Minibinder variants against a bacterial SiaC family protein

The target was a bacterial SiaC family regulatory phosphoprotein domain-containing protein.

Target sequence: MKSLHIEADDDTPKVYLDPDAGIFLLEGKSLPENAFDFYEPILKWVEAFFNSENTTQKTAVNFNLDYFNTASSKQIAKLLKIIENSPASETVTVKWHYDEEDTDMLKAGKRYGKLIKIHFEFIENPEED

Starting binder sequence: SEERRREVAQRLKRALARNPDYETLMDVYLMFLDDVDDEADLSPEEQETLANIEAVLARMDRQ

Predicted starting complex, target first:
């Protein structure tokens, strides 16, 4: 299956979904003008991949977001629900990254972890220089 | 389930009425979304409640 790569912009995250490289990452800020339009190809990719016959390997899906708005929160919930409802639900770990002082980002990850029946790891980012 | 969704929808309405903090409102909002397969299947009242909470939460996004 082809990888999905979206370059980061000021208001949209980098998205790197590459099964051959073993990398699944959303990184940066998520403030798209239209969250549905931005996330639609991402949700379709995730649905196709995690519902395919090739999803038996343990996979880490990484979220390293600086900030995301309510519209993005809805789309992230949909993304996680797709994985939860897939055969991969027991083989995926969501790695939720947060900066040391960013209690709001940690709380956001904990909120998803309480709602979605997938294994979550909460990873504090290294301190900035 | 439909019954769980109705219960969560009532919690959502009560949360809006109580002038909630962001954490409480987002918790109930995402819980409601988890139970919805298709927003088009929501009643007009549920759609209006959803739009109202999304507007409130969006105003809290101002960082």
């Amino acid at each position: 299956m082809k990888s999905l790569h979206i370059e980061a912009d000021d208001d949209t995250p980098k998205v790197y979904l590459d099964p051959d490289a073993g990398i699944f990452l959303l990184e940066g800020k998520s403030l798209p003008e239209n969250a549905f339009d931005f996330y639609e190809p991402i949700l379709k990719w995730v649905e196709a991949f995690f519902n395919s016959e090739n999803t038996t390997q343990k996979t880490a899906v990484n979220f390293n977001l600086d900030y995301f708005n309510t519209a993005s929160s809805k789309q992230i919930a949909k993304l996680l629900k797709i994985i939860e409802n897939s055969p991969a639900s027991e083989t995926v770990t969501v790695k939720w990254h947060y900066d040391e002082e960013d209690t709001d980002m940690l709380k956001a990850g904990k909120r998803y972890g309480k709602l979605i029946k997938i294994h979550f790891e909460f990873i504090e980012n290294p301190e900035e220089d | 389930s439909e019954e769980r969704r109705r219960e969560v929808a009532q919690r959502l309405k009560r949360a809006l009425a109580r002038n909630p903090d962001y954490e409480t409102l987002m918790d109930v909002y995402l819980m409601f979304l988890d139970d919805v397969d298709d927003e088009a299947d929501l009643s007009p009242e549920e759609q209006e409640t959803l739009a109202n909470i999304e507007a409130v939460l969006a105003r809290m996004d101002r960082q």

No experiment stood behind the structures or binding outcomes given here; all were computed predictions.

Step 1. The variant with arginine in place of the binder's Glu39 was predicted to have far lower affinity than the starting design, which served as the baseline. Glu39, in a loop, had formed a salt bridge with target Lys74. The variant could not be placed on the target with confidence, so its contacts were unknown, but a positive side chain facing that lysine was probably repelled.

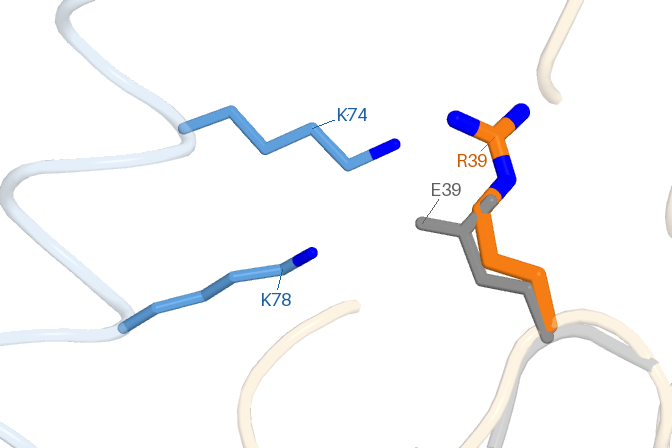
Arginine (orange) in place of Glu39 (gray), laid onto the baseline's pose, with target Lys74 and Lys78 in blue. In every panel, a dashed line is a polar contact in that particular model; the text counts only contacts that most of the models share.

Step 2. Arginine went in place of Glu23, and predicted affinity for the target worsened sharply. From helix 2, Glu23 had made a salt bridge with target Arg111 while lying near the like charge of target Asp104. No reliable bound arrangement emerged for the variant. The pairing with Arg111 apparently mattered more than any repulsion from Asp104, and the glutamate stayed.

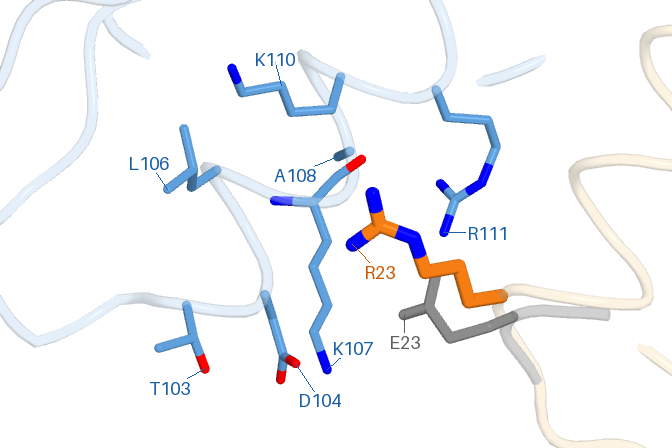
Arginine in place of Glu23, overlaid on the baseline's pose, among target residues including Asp104, Lys107 and Arg111.

Step 3. In silico, affinity with histidine in place of Asp34 improved over the baseline. The aspartate, in helix 2, had formed a salt bridge with target Lys81 and rested against target Leu115, but sat close to the negative charge of target Glu84. Histidine hydrogen-bonded to Glu84, lay against Lys81 and Leu115, and made a backbone hydrogen bond to Lys81. That lysine also gained a backbone hydrogen bond from binder Val36 and a salt bridge with binder Asp37. The benefit likely came from turning a repulsion into a hydrogen bond while Lys81 found other partners. His34 was carried forward.

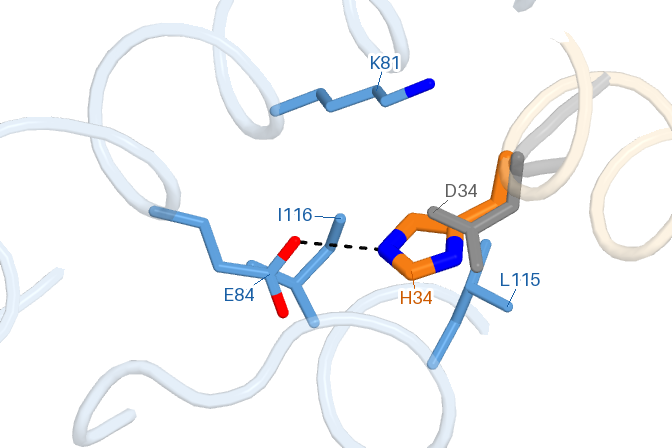
Histidine in place of Asp34, with target Lys81, Glu84, Leu115 and Ile116.

Step 4. Aspartate was assessed in place of Glu23, and the binder was predicted to perform like the baseline. The shorter acid kept the salt bridge to target Arg111, no longer sat close to target Asp104, and met target Lys107 in another salt bridge. Binder Glu39 also paired with target Lys78. These added pairings brought no evident benefit, and the swap was not kept.

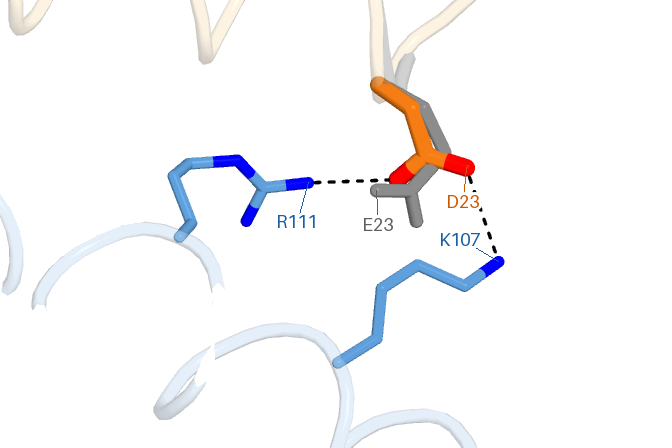
Aspartate in place of Glu23, with target Lys107 and Arg111.

Step 5. Glutamate in place of Asp35 amounted to an upgrade in predicted binding. Both residues only grazed target Lys81 from helix 2, so the contacts did not explain the gain. Glutamate generally suits a helix better than aspartate and may have steadied this part of the binder without altering its charge. Glu35 joined His34 in the baseline.

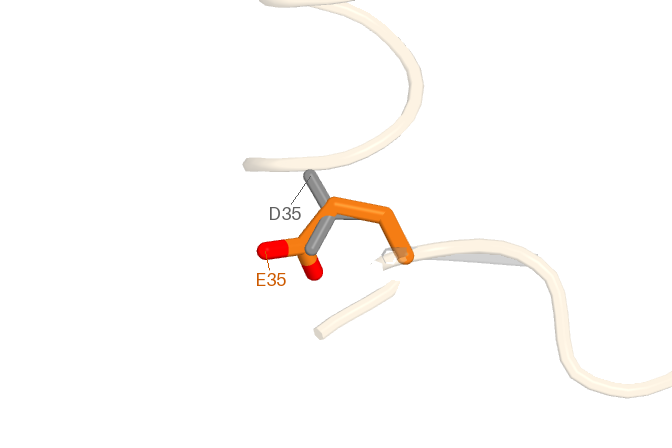
Glutamate in place of Asp35, with no target residue near enough to be drawn.

Step 6. The variant with lysine in place of Tyr29 was predicted to be strongly affinity-lowering and was dropped. The tyrosine, in helix 2, had only brushed target Thr70 and Lys74, yet the variant had no dependable position on the target. The ring may have supported the binder's own fold, or the new positive charge may have been unwelcome near Lys74.

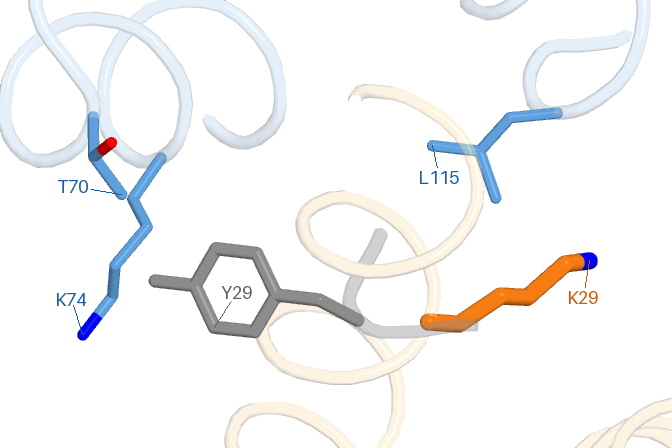
Lysine in place of Tyr29, with target Thr70, Lys74 and Leu115.

Step 7. Alanine went in place of Ile53, and predicted affinity for the target improved. Neither residue made a lasting contact with the target from this helix 3 position, so the contacts offered no explanation. Alanine is small and favors helices, and it may have let helix 3 settle better. Ala53 was carried forward with His34 and Glu35.

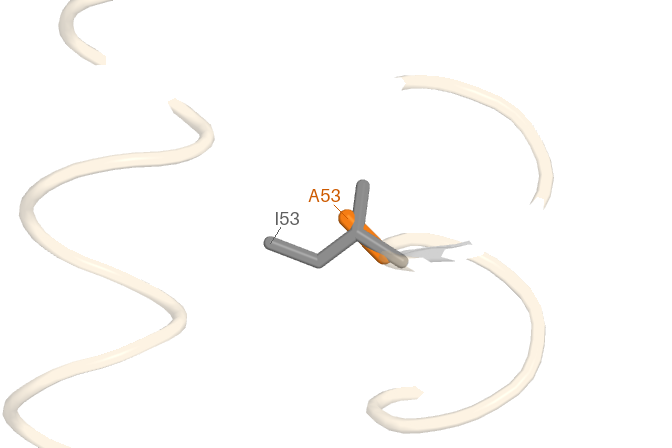
Alanine in place of Ile53, with no target residue within drawing range.

Step 8. In silico, affinity with glutamate in place of Leu57 declined steeply relative to the baseline. Leu57, in helix 3, had lain against target Thr70 and made a backbone hydrogen bond to it. Glutamate still touched Thr70 but lost that bond. Binder Asp61 also stopped packing against target Asn69 and Thr70, and binder Arg62 lost the backbone hydrogen bond it had made to target Tyr67 in the baseline. A charge at this nonpolar position seemed to unsettle the binder's tail, and the leucine stayed.

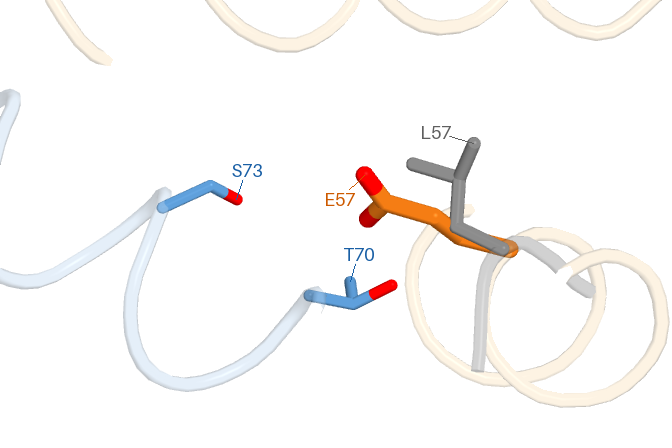
Glutamate in place of Leu57, with target Thr70 and Ser73.

Step 9. Histidine was assessed in place of Asp61, and the binder was predicted to underperform the baseline. Asp61, in the loop after helix 3, had nestled against target Asn69 and Thr70, hydrogen-bonding to both the side chain and backbone of Thr70. Histidine instead touched target Tyr67 and Asn69 and bonded to Tyr67 and the backbone of target Phe68. Binder Leu57 and Arg62 lost their backbone hydrogen bonds to the target. The new contacts apparently could not replace the old network, and the swap was dropped.

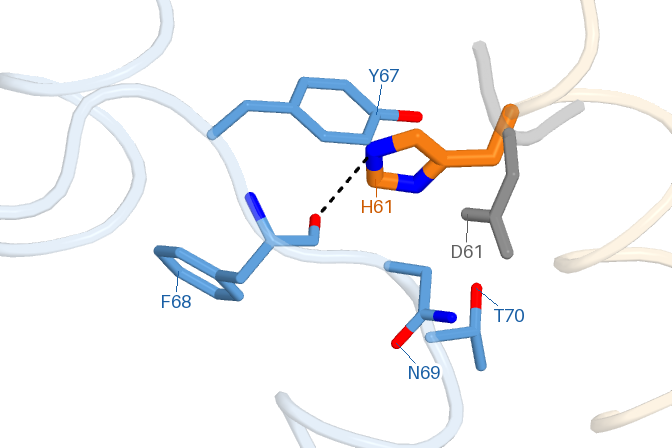
Histidine in place of Asp61, with target Tyr67, Phe68, Asn69 and Thr70.

Step 10. Lysine in place of Arg62 counted as a neutral swap for predicted binding. Both loop residues leaned on target Tyr67 and made a backbone hydrogen bond to it. A backbone bond needs no particular side chain, which probably let one long, positive residue stand in for another. The baseline kept Arg62.

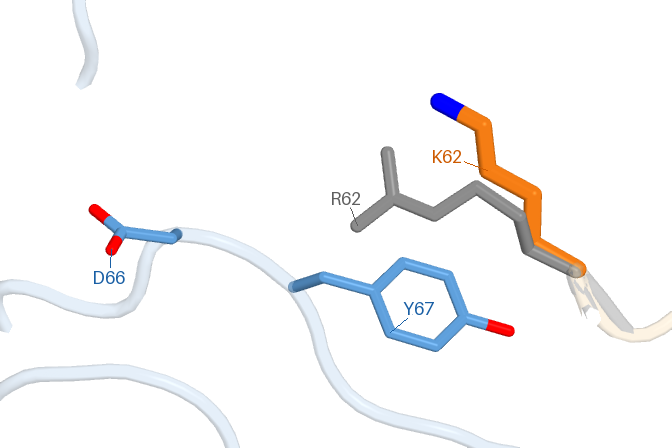
Lysine in place of Arg62, with target Asp66 and Tyr67.

Step 11. The variant with leucine in place of Ala15 was predicted to be affinity-preserving. This helix 1 position had no persistent contact with the target before or after, so the added bulk presumably left the interface alone. The swap was not carried forward.

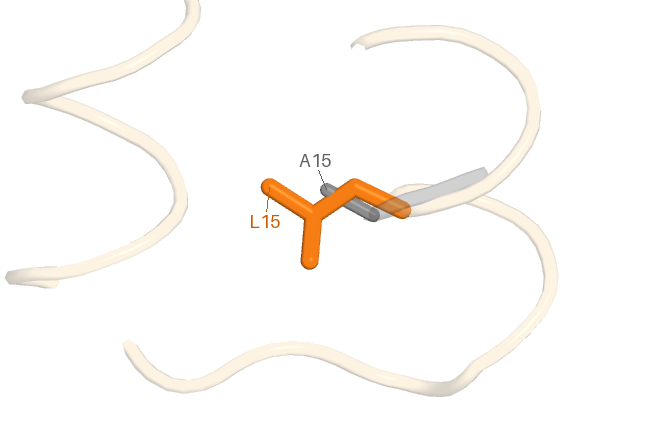
Leucine in place of Ala15, with no target residue close enough to show.

Step 12. Tyrosine went in place of Glu39, and predicted affinity for the target was maintained. The salt bridge with target Lys74 gave way to packing against target Lys74 and Lys78. An aromatic ring can lie along the carbon chain of a lysine, which may have offset the lost pairing. This suggested that arginine had suffered in step 1 more from its positive charge than from the missing acid. Glu39 stayed.

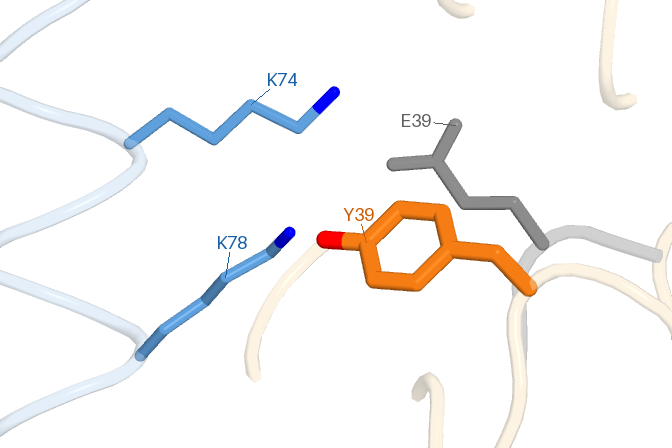
Tyrosine in place of Glu39, with target Lys74 and Lys78.

Step 13. In silico, affinity with valine in place of Asp61 declined relative to the baseline. Valine made only glancing contact with target Tyr67 and kept none of the aspartate's interactions with target Asn69 and Thr70. Its side chain cannot form hydrogen bonds, which likely made it a poor match for this polar target surface. The swap was set aside.

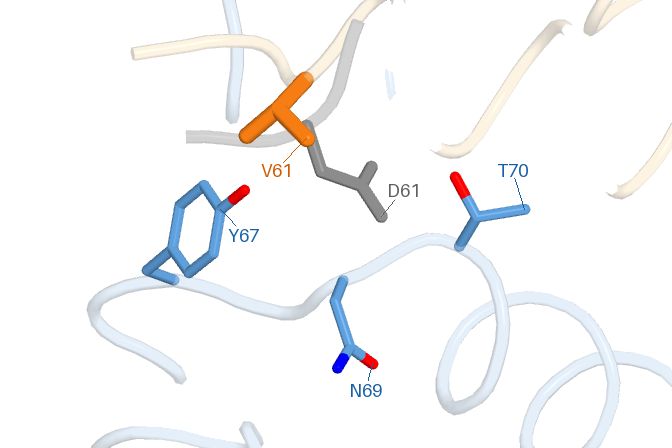
Valine in place of Asp61, with target Tyr67, Asn69 and Thr70.

Step 14. Tryptophan was assessed in place of Glu23, and the binder was predicted to fall far below the baseline. The large ring lay against target Asp104, Lys107 and Arg111, but the salt bridge to Arg111 was gone. Taken with steps 2 and 4, this implied that the position needed a negative charge and that broader packing was no substitute. Glu23 was retained.

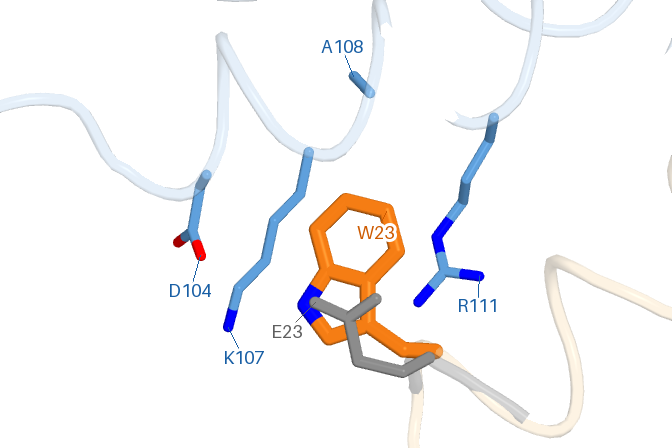
Tryptophan in place of Glu23, with target Asp104, Lys107, Ala108 and Arg111.

Step 15. Proline in place of Leu57 amounted to a large downgrade in predicted binding. Proline still touched target Thr70 but lacked the backbone hydrogen bond. Binder Asp61 lost its packing and a hydrogen bond with Thr70, and binder Asp27 no longer rested on target Arg111. Proline tends to break helices and probably distorted the end of helix 3, so Leu57 remained.

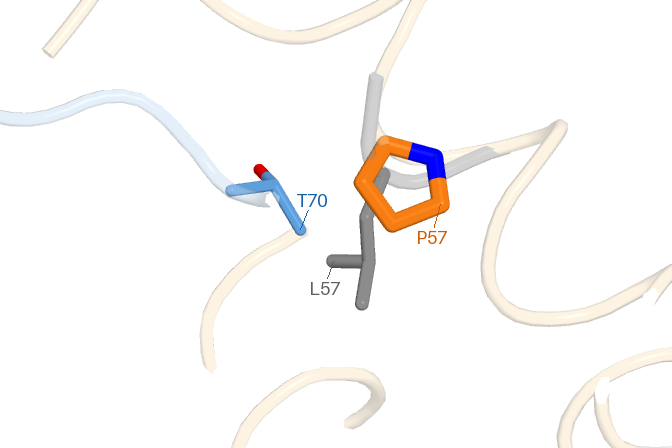
Proline in place of Leu57, with target Thr70.

Step 16. The variant with valine in place of Met26 was predicted to preserve affinity. From helix 2, methionine had reached both Ser73 and Arg111 of the target. Valine reached only Arg111, and binder Leu30 lost its contact with that arginine. The lost packing seemed to contribute little, though with no gain the baseline kept Met26.

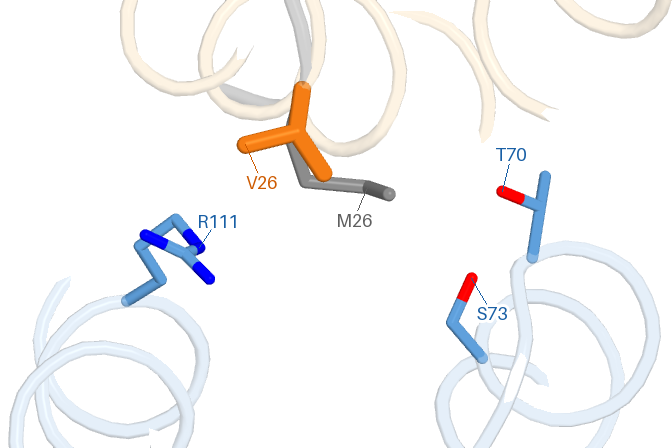
Valine in place of Met26, with target Thr70, Ser73 and Arg111.

Step 17. Glutamine went in place of Asp61, and predicted affinity for the target worsened. Glutamine reproduced the aspartate's contacts with target Asn69 and Thr70 and added a hydrogen bond to the backbone of target Phe68, while binder Glu23 was no longer close to target Asp104. However, the backbone hydrogen bonds from binder Leu57 to target Thr70 and from binder Arg62 to target Tyr67 disappeared. Aspartate's short reach, its charge or both probably seated the tail better, and it stayed.

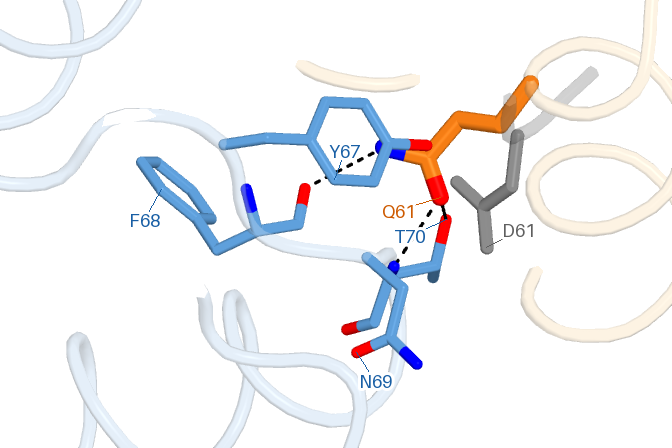
Glutamine in place of Asp61, with target Tyr67, Phe68, Asn69 and Thr70.

Step 18. Aspartate in place of Glu23 came up again, now alongside Glu35 and Ala53, and in silico its affinity was on par with the baseline. As in step 4, it formed salt bridges with target Lys107 and Arg111 and avoided target Asp104. This time binder Asp27 lost its packing against Arg111. Either acid appeared to serve, and the baseline was unchanged.

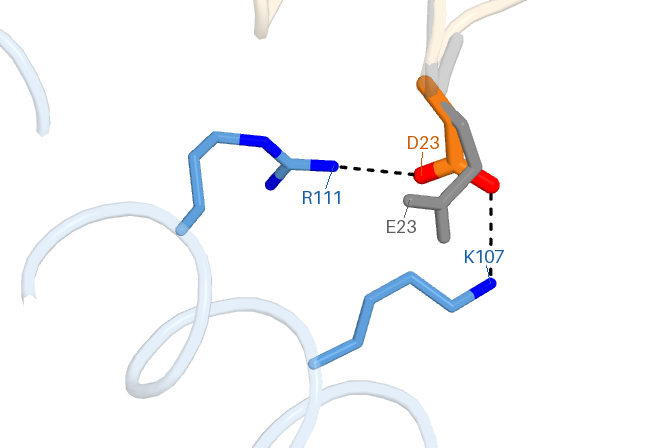
Aspartate in place of Glu23, beside target Lys107 and Arg111.

Step 19. Threonine in place of Val36 counted as a neutral swap for predicted binding. Both loop residues hydrogen-bonded to target Lys81 through the backbone, which likely explained why a similarly shaped but more polar side chain made little difference. Val36 was kept.

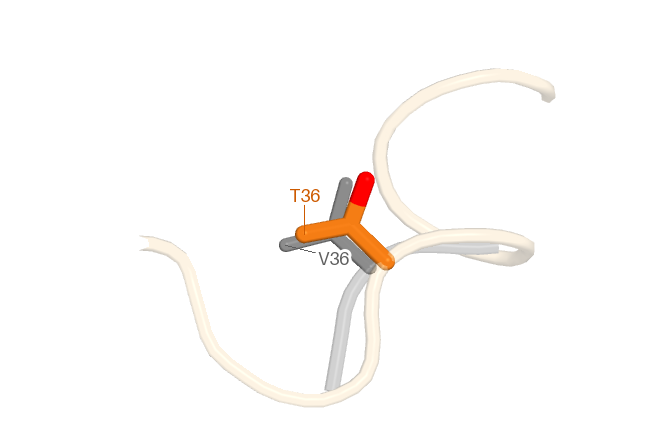
Threonine in place of Val36, with no target residue near enough to be drawn.

The best design overall was the baseline set in step 7, with histidine in place of Asp34, glutamate in place of Asp35 and alanine in place of Ile53. It was predicted to bind far better than the starting design, and its interface was modelled with confidence.

Final binder sequence: SEERRREVAQRLKRALARNPDYETLMDVYLMFLHEVDDEADLSPEEQETLANAEAVLARMDRQ

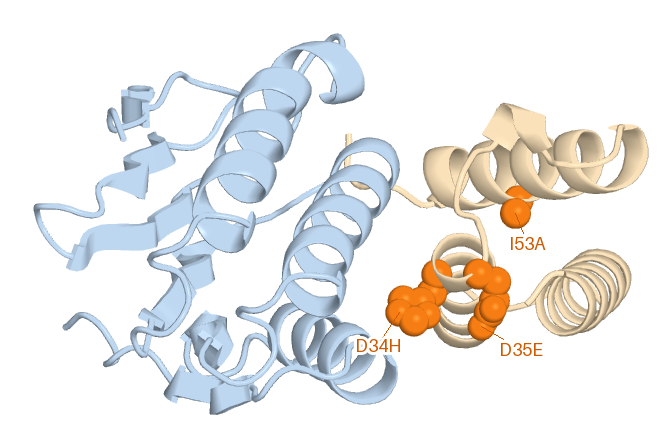
The whole final complex, with the target in pale blue, the binder in pale orange and the side chains that differ from the start as orange spheres.

Along binder helix 2, the predictions favored an acid at position 23, either glutamate or aspartate, paired with target Arg111. Binder Asp27 shared that arginine, while nonpolar Met26, Leu30 and Leu33 together covered target Ser73, Lys74, Arg111 and Tyr112. Of those four binder residues only Met26 was varied, and it tolerated valine. At position 34 the predictions preferred histidine, able to hydrogen-bond to target Glu84, over an acid, with binder Val36 and Asp37 helping to hold target Lys81. Target Lys74 was met by binder Glu39 and the untested Glu54, and tyrosine did about as well at position 39.

Around target Thr70, the predictions favored leucine at binder position 57 and a short, hydrogen-bonding aspartate at 61, followed by arginine or lysine at 62 against target Tyr67. They also favored helix-friendly Glu35 and Ala53 in the binder, despite little or no target contact. They weighed against positive charge at binder positions 23, 29 and 39, tryptophan at 23, glutamate or proline at 57, and histidine, valine or glutamine at 61, even where the replacement made new contacts of its own.